Engineer: Which surface of the target does this nanobody cover?

Analyst: A patch of strands and neighbouring loops on a WYL domain-containing protein from Streptosporangiaceae. The structures and every effect on binding come from computation, not experiment.

Engineer: The target sequence is MPIRTAIAERHRLEFSYKGLPRTVTPWALGITKDGVWRVRAAQVGGFSSSGRAGDDLPKLFDVAGMSGLVLLPEHFEVPLQYRQDDSAFVRLDIQL

The starting nanobody is QVQLQESGGGLVEAGGSLRLSCLGSGLFDSDNTGGWFRQAPGKEREFVASINARIGRTNYADSVKGRFTISRDNAKNTVYLQMSSLKPEDTAVYYCAGRDYRGKEVWGQGTQVTVSS

Predicted structure:
């Protein structure tokens, strides 16, 4: 599963989401309160719906909405603002 | 300083074709993503198509799938948008977009496409 590998080895991840290309640094994978699998990730490339990208704030991505997942060879450093045990998740699968 | 320059816009009859070009020296020769957006009068800018230069992945807005094709010529540092089966609702200013090394979006000045019925 590319998402777990990307978090475990700190790789960038690329996928299509809501019809747009996204390049992210993934931080955590788990289940949120509504029972949905989500990834907390910072978008570092691609485009958002308004054409803005490179927002430093991490977003929750619905795993079911991700398509064409590609594990990229670039690594990333654990971000300074990163905190373990993201409270959005009721069950964490893997995190940085 | 990186600059994007669009060309190829114009007036075309419905059902016709146009090819837009975006020259983006230093933007499209790495793993940066290039793309096209459009803005019709009184509407918000909307995504049209993108190409990831590194992996060749393309994305299209639903409204243009099957009619538009995005491509890249690495030797010319140029991204193309081939538009076919044009409709009056495709009328807009088309903007090329990309990202510089720091991840900041770079935009062109736009090229007008007008599709007459």
């Amino acid at each position: 599963m590319p998402i777990r590998t990307a978090i475990a080895e700190r790789h960038r991840l690329e996928f299509s989401y809501k019809g747009l290309p996204r390049t992210v640094t993934p931080w955590a994978l788990g289940i949120t309160k509504d029972g949905v699998w989500r990834v907390r990730a910072a978008q570092v490339g691609g485009f958002s719906s308004s054409g803005r990208a490179g927002d430093d704030l991490p977003k929750l991505f619905d795993v079911a909405g991700m398509s064409g997942l590609v594990l990229l060879p670039e690594h990333f450093e654990v971000p300074l603002q990163y905190r373990q045990d993201d409270s959005a998740f009721v069950r964490l699968d893997i995190q940085l | 300083q990186v600059q994007l320059q669009e060309s190829g816009g114009g007036l075309v009859e419905a059902g016709g074709s146009l090819r837009l070009s975006c020259l983006g020296s230093g933007l499209f020769d790495s793993d940066n993503t290039g793309g096209w957006f459009r803005q019709a009068p009184g509407k918000e800018r909307e995504f049209v198509a993108s190409i990831n230069a590194r992996i060749g992945r393309t994305n299209y807005a639903d409204s243009v799938k099957g009619r538009f094709t995005i491509s890249r010529d690495n030797a010319k540092n140029t991204v193309y948008l081939q538009m076919s089966s044009l409709k009056p609702e495709d009328t807009a200013v088309y903007y090329c977009a990309g990202r510089d090394y720091r991840g900041k979006e770079v935009w062109g000045q736009g090229t007008q496409v007008t599709v007459s019925s």

Numbering runs sequentially along each chain, not by an antibody scheme. Each design mutates the parent, the best binder so far. First come S50->K, R54->M and I55->T in CDR2. S50 rests on target P21 and F47, R54 touches P73 and pairs with E74, and I55 lies against E14. What is the expected effect?

Analyst: Much weaker predicted binding, with no reliable pose. Lysine may be too long for the space by P21 and F47, though the mutations can't be separated.

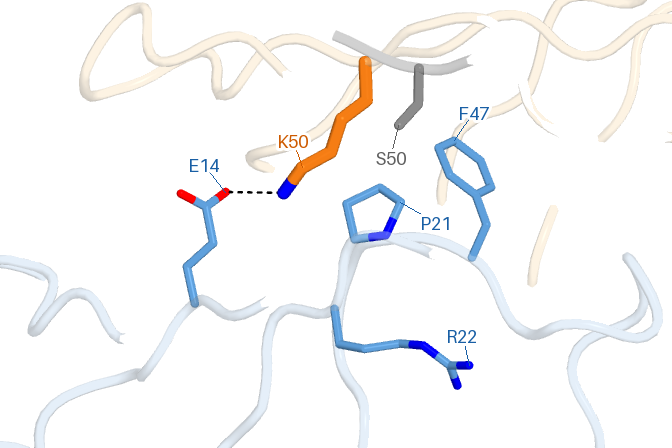
S50->K near target E14, P21 and F47, with old side chains gray, new ones orange and target residues blue throughout the close-ups. Only one of the repeated predictions is pictured each time, with dashes for its possible hydrogen bonds; the description keeps to bonds found in a majority of the models.

Engineer: Next are T33->Y in CDR1, R54->Y, and G98->M in CDR3. T33 sits against target G46 and F47, R54 pairs with E74, and G98 grazes F47. How does this stack up against the parent?

Analyst: Far behind in the prediction, and its placement is uncertain. Added bulk on either side of target F47 could crowd it.

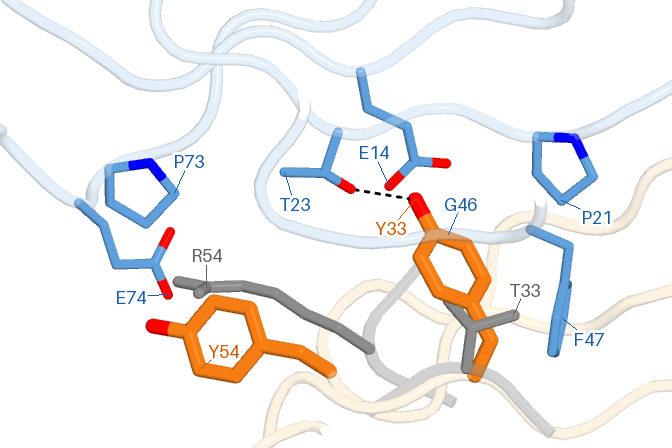
T33->Y and R54->Y with target G46, F47, P73 and E74.

Engineer: With N52->D and I55->T, both original residues touch target E14, N52 only faintly. Tighter or looser?

Analyst: Looser, as modelled, without a trustworthy pose. Aspartate near E14 would plausibly be repelled, and threonine offers less nonpolar surface than isoleucine.

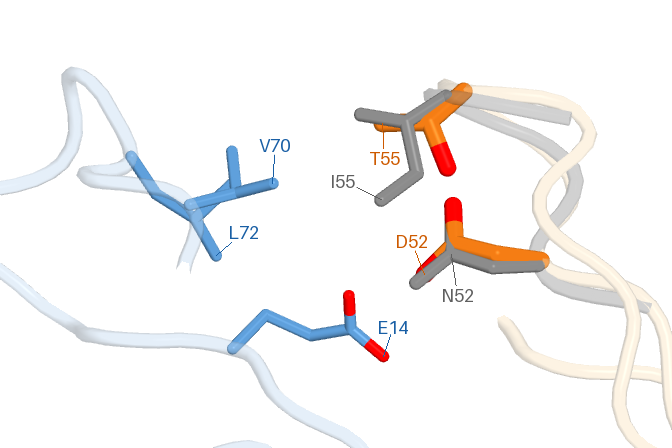
N52->D and I55->T overlaid on the parent's pose, near target E14, V70 and L72.

Engineer: Take D31->G and G103->N. D31 in CDR1 has no steady partner, and G103 in CDR3 brushes target A53 and G54. Is this worse than the parent?

Analyst: No, it is predicted to be about equivalent, so the parent stays. N103 hydrogen-bonds to the backbone of target Q43 and touches V44, but binder T33 and S50 lose packing, perhaps cancelling the gain.

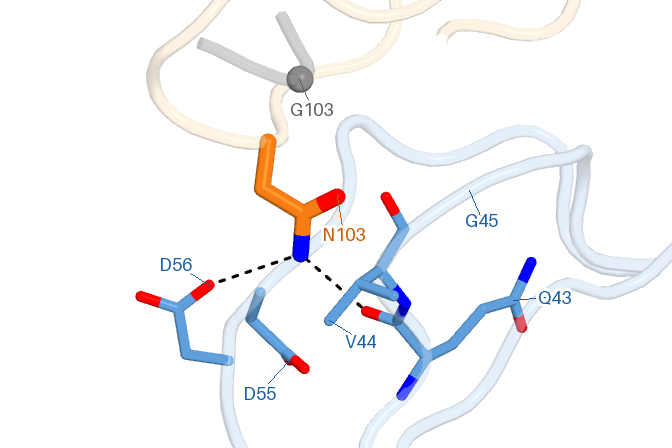
G103->N beside target Q43, V44 and D56.

Engineer: R54->Q and G98->E alter the salt bridge partner of target E74 and the glycine skimming F47. Keep or toss?

Analyst: Toss; predicted binding worsens greatly, and no convincing pose emerges. A carboxylate beside that aromatic ring could be costly to bury, and the salt bridge goes too.

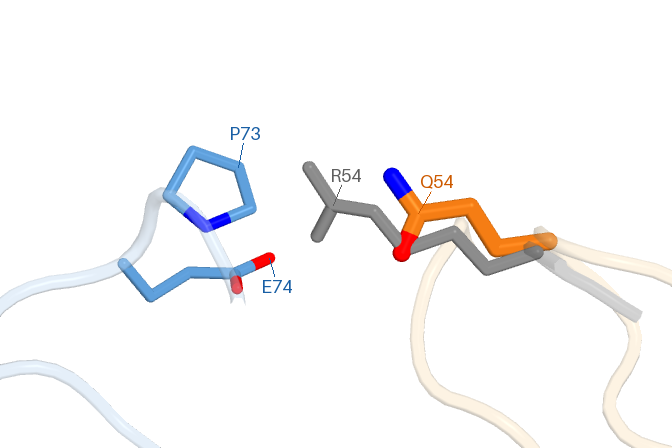
R54->Q overlaid on the parent's pose, with target P73 and E74.

Engineer: Now A53->T, G103->N and E105->Q. Binder A53 has no steady contact, G103 brushes target A53 and G54, and E105 lies on target G51 and A53. Is this a downgrade?

Analyst: No, a predicted upgrade, and it becomes the parent. Q105 packs on target F47 and G51 and hydrogen-bonds to the S48 backbone. N103 bonds to the Q43 backbone and touches V44 and D56, while T53 stays uninvolved. Glutamine can donate a hydrogen bond where glutamate cannot, which may help, though it isn't tested alone.

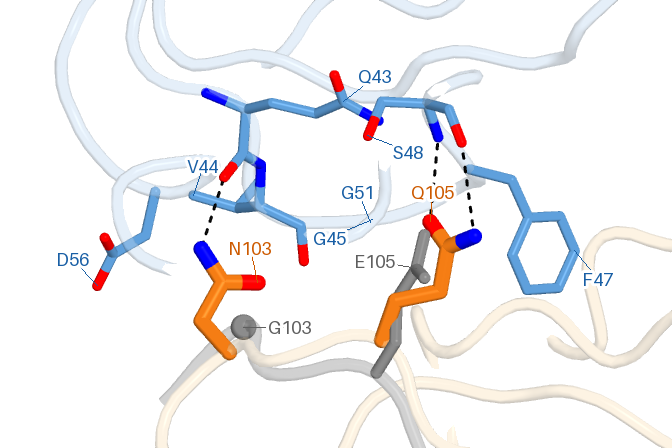
E105->Q and G103->N, with the old binder overlaid on the new pose, near target Q43, F47 and S48.

Engineer: In this parent, D31 pairs with target R12 but also sits near the like-charged E74, and G98 grazes F47. What should D31->G with G98->V do?

Analyst: It is expected to enhance binding, and both carry forward. G31 and V98 only skim target E74 and F47, while binder R54 gains packing on P73 and R57 on F15. Relief of repulsion from E74 is possible, but the contacts don't settle the cause.

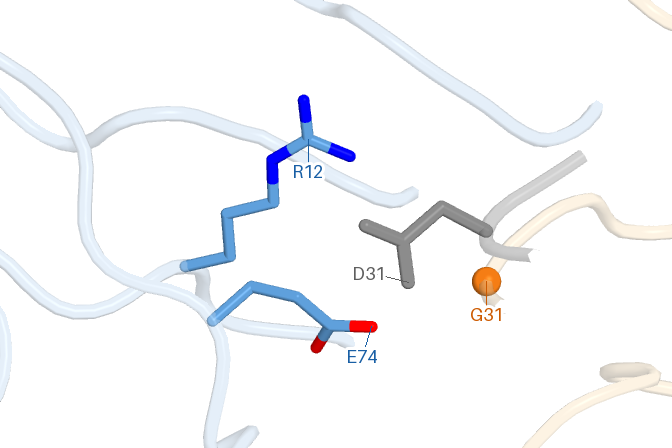
D31->G with target R12 and E74.

Engineer: Next, I55->M, R57->S and R99->K. I55 now brushes target V70 and L72. R57 in CDR2 pairs with E14, touches F15, and bonds to S16 and the G68 backbone. R99 in CDR3 lies on G45 and bonds to the G46 backbone. Where does this stand?

Analyst: Far behind the parent, by prediction, with no dependable pose. Serine lacks arginine's reach, and lysine keeps the charge but not the flat guanidinium group. Either could matter.

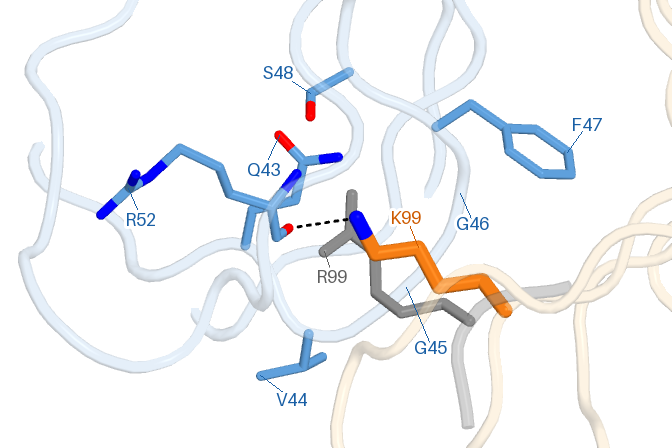
R99->K beside target G45, G46 and F47.

Engineer: Consider T33->V, G35->E and K104->A. T33 touches target G46, G35 in CDR1 grazes F47, and K104 rests on target A53. Does the grip tighten or loosen?

Analyst: It loosens sharply in the model, leaving the pose unresolved. I suspect glutamate, which brings bulk and charge next to target F47.

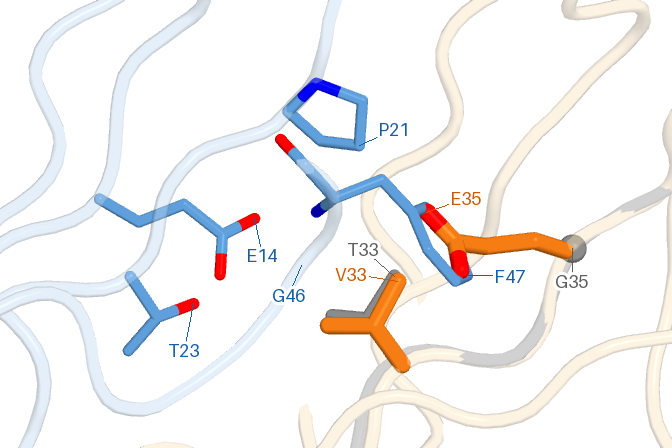
T33->V and G35->E overlaid on the parent's pose, near target P21, G46 and F47.

Engineer: R57->K, R99->Y and R102->S replace the arginines at target E14, at G45 and G46, and loosely at G54. Is that worse?

Analyst: Yes, far worse as computed, with no credible placement. Tyrosine may be unable to reproduce R99's backbone bond, but the other two mutations confound that.

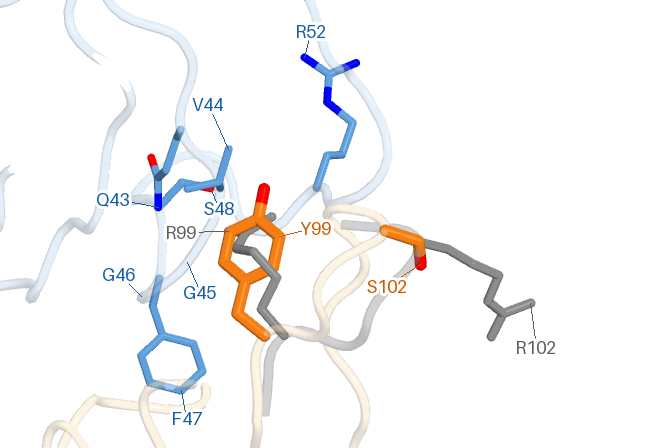
R99->Y and R102->S near target G45, G46 and R52.

Engineer: R54->G, R57->I and V98->G change the partners of target E74 and E14, plus the valine grazing F47. Worth keeping?

Analyst: Either way; predicted binding is about unchanged, and the parent stays. G54 has no steady contact, G98 still grazes target F47, and I57 packs on V70. Both salt bridges are evidently dispensable in this combination, perhaps because nonpolar packing compensates.

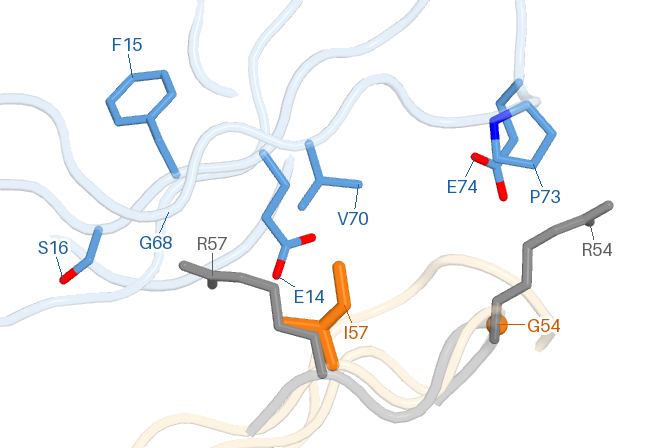
R57->I and R54->G with target E14, V70 and E74.

Engineer: G35->N and R99->K affect the glycine beside target F47 and the arginine bonded to G46. A step down?

Analyst: Yes, a large predicted downgrade, with the pose in doubt. Both positions border the same target loop, so crowding or a lost backbone bond could be responsible.

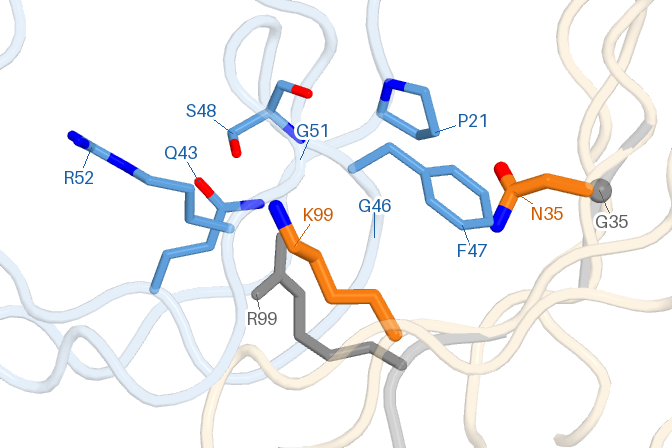
R99->K and G35->N overlaid on the parent's pose, around target G46, F47 and S48.

Engineer: What is expected from G34->S and R57->F? G34 lightly touches target F47, and R57 spans E14, F15, S16 and G68.

Analyst: Greatly diminished predicted binding, and no firm pose. Since isoleucine is tolerated at 57, losing the charge seems insufficient to explain it. The rigid ring may fit poorly, or binder position 34 may need glycine.

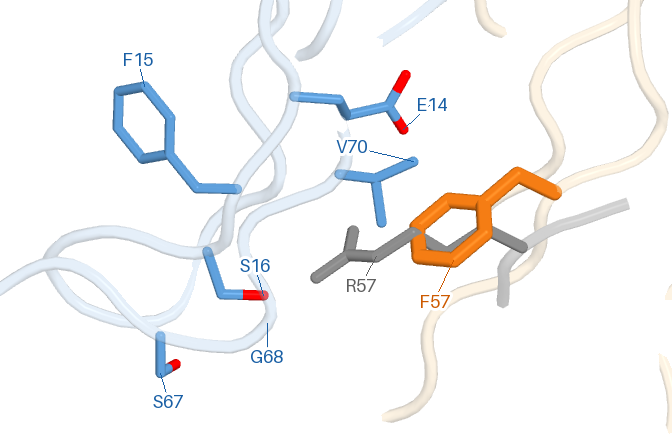
R57->F among target E14, S16, G68 and V70.

Engineer: Then G35->L, A97->Y and Q105->N. G35 grazes target F47, A97 packs against it, and Q105 touches F47 and G51 while bonding to S48. How does this compare?

Analyst: It is predicted to fall behind. L35 reaches target P21, Y97 keeps F47 and bonds to the S48 backbone, and N105 bonds to the S48 and S50 backbones. Yet N105 gives up glutamine's packing, and binder T33 and R57 lose some too. The added bulk may displace the binder.

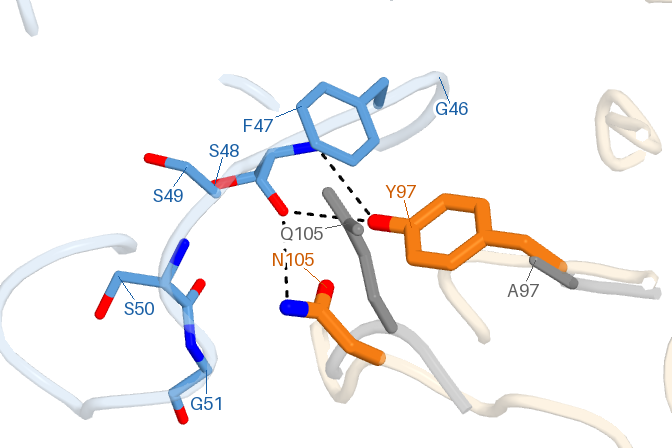
Q105->N and A97->Y beside target F47, S48 and S50.

Engineer: Next are G31->S, N59->L and Q105->L. G31 skims target E74, N59 in CDR2 hydrogen-bonds to S16, and Q105 to S48. A tighter binder or a looser one?

Analyst: Looser, in the prediction. S31 brushes target R12 and E74, L59 packs on P21, and L105 on F47. Leucine side chains cannot hydrogen-bond, so losing the links to both serines is the likely cost.

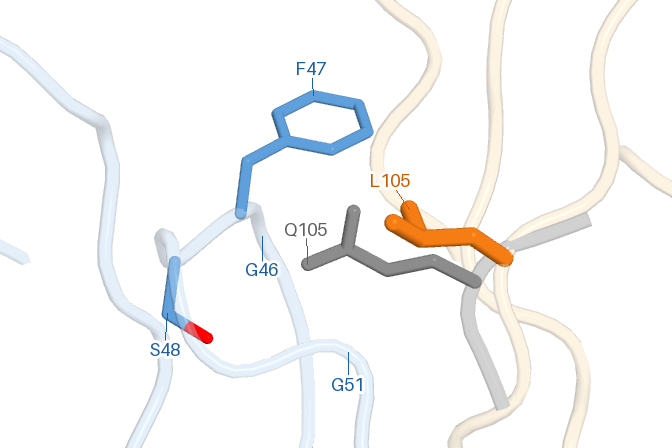
Q105->L with target F47, S48 and G51.

Engineer: R54->G and R99->H replace the contacts with target P73 and E74, and with G45 and G46. Does this bind worse?

Analyst: Yes, it is predicted to be much worse, with no settled pose. R54->G is tolerated in another combination, so suspicion falls on histidine, which is shorter than arginine and mostly neutral.

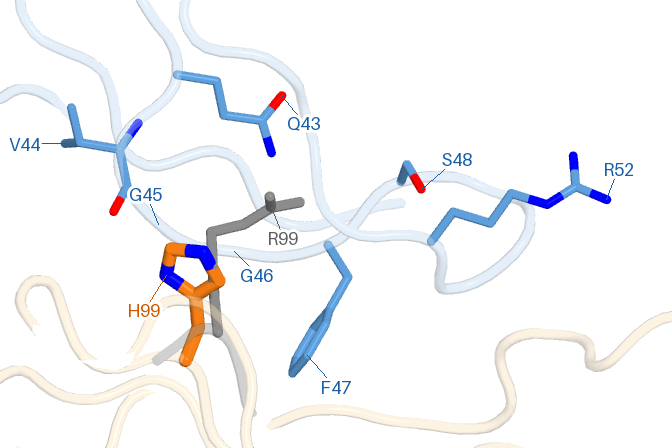
R99->H near target G45, G46 and F47.

Engineer: Now T33->I and R54->L. T33 touches target G46, while R54 packs on P73 and E74 and forms its salt bridge. Keep or toss?

Analyst: Keep; predicted binding improves, making this the parent. I33 contacts target E14 and P21 as well as G46. L54 holds the packing on P73 and E74 without the charge, and binder R57 shifts its packing to G68 and V70. Better nonpolar filling plausibly helps, though the credit is shared.

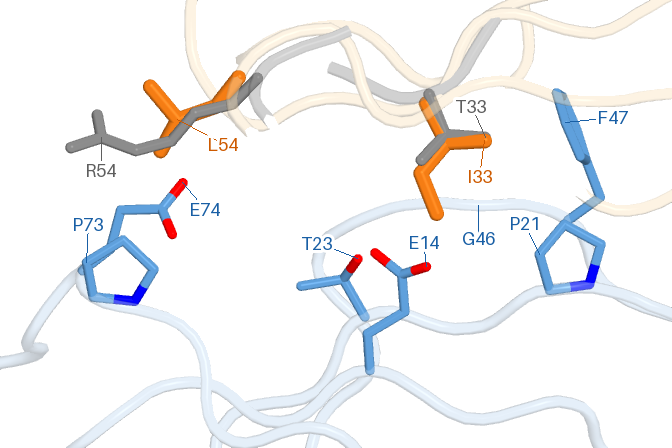
T33->I and R54->L with target E14, P21, G46, P73 and E74.

Engineer: Take R57->Q, R99->H and R102->H. R57 pairs with target E14 and contacts G68 and V70, R99 holds G45 and G46, and R102 has no steady partner. Does that count as a downgrade?

Analyst: Yes, a large one by prediction, with no reliable pose. The substitutions at 57 and 99 are likelier causes, since those arginines make the contacts.

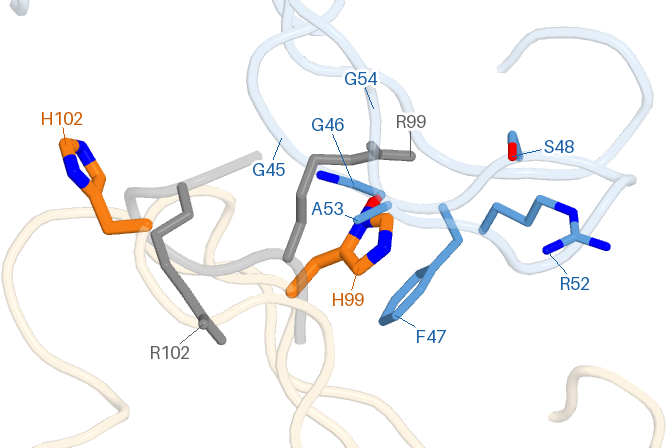
R99->H and R102->H near target G45, G46 and R52.

Engineer: Which design is best overall?

Analyst: The one carrying D31->G, T33->I, A53->T, R54->L, G98->V, G103->N and E105->Q. It is predicted to bind far better than the start, with moderate confidence in the interface.

Its sequence is QVQLQESGGGLVEAGGSLRLSCLGSGLFDSGNIGGWFRQAPGKEREFVASINTLIGRTNYADSVKGRFTISRDNAKNTVYLQMSSLKPEDTAVYYCAVRDYRNKQVWGQGTQVTVSS

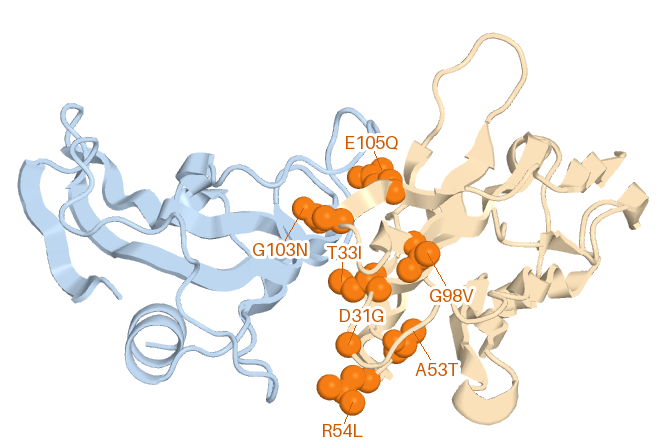
The whole final complex, target pale blue and binder pale orange, with side chains that differ from the start as orange spheres.

Engineer: What does this target want from a binder?

Analyst: The predictions favor nonpolar packing framed by hydrogen bonds. Binder F37, A97 and Q105 surround target F47. The binder's framework F37 and F47 cover target L20, and its F47 and I33 meet P21. Aliphatic L54 and I55 suit the stretch from target L72 to E74.

They also favor arginine at binder 99, against the backbone of target G46. Every design replacing it fares far worse, although always alongside other mutations. Amides at binder 52, 59, 103 and 105 bond to target E14, S16, Q43 and S48, respectively. R57 links target E14 and G68, with isoleucine the only replacement seen in a design that holds level.

The models argue against enlarging binder G34 or G35, placing acids near target F47 or E14, and trading the amides at 59 and 105 for leucine, though each warning rests on combined mutations.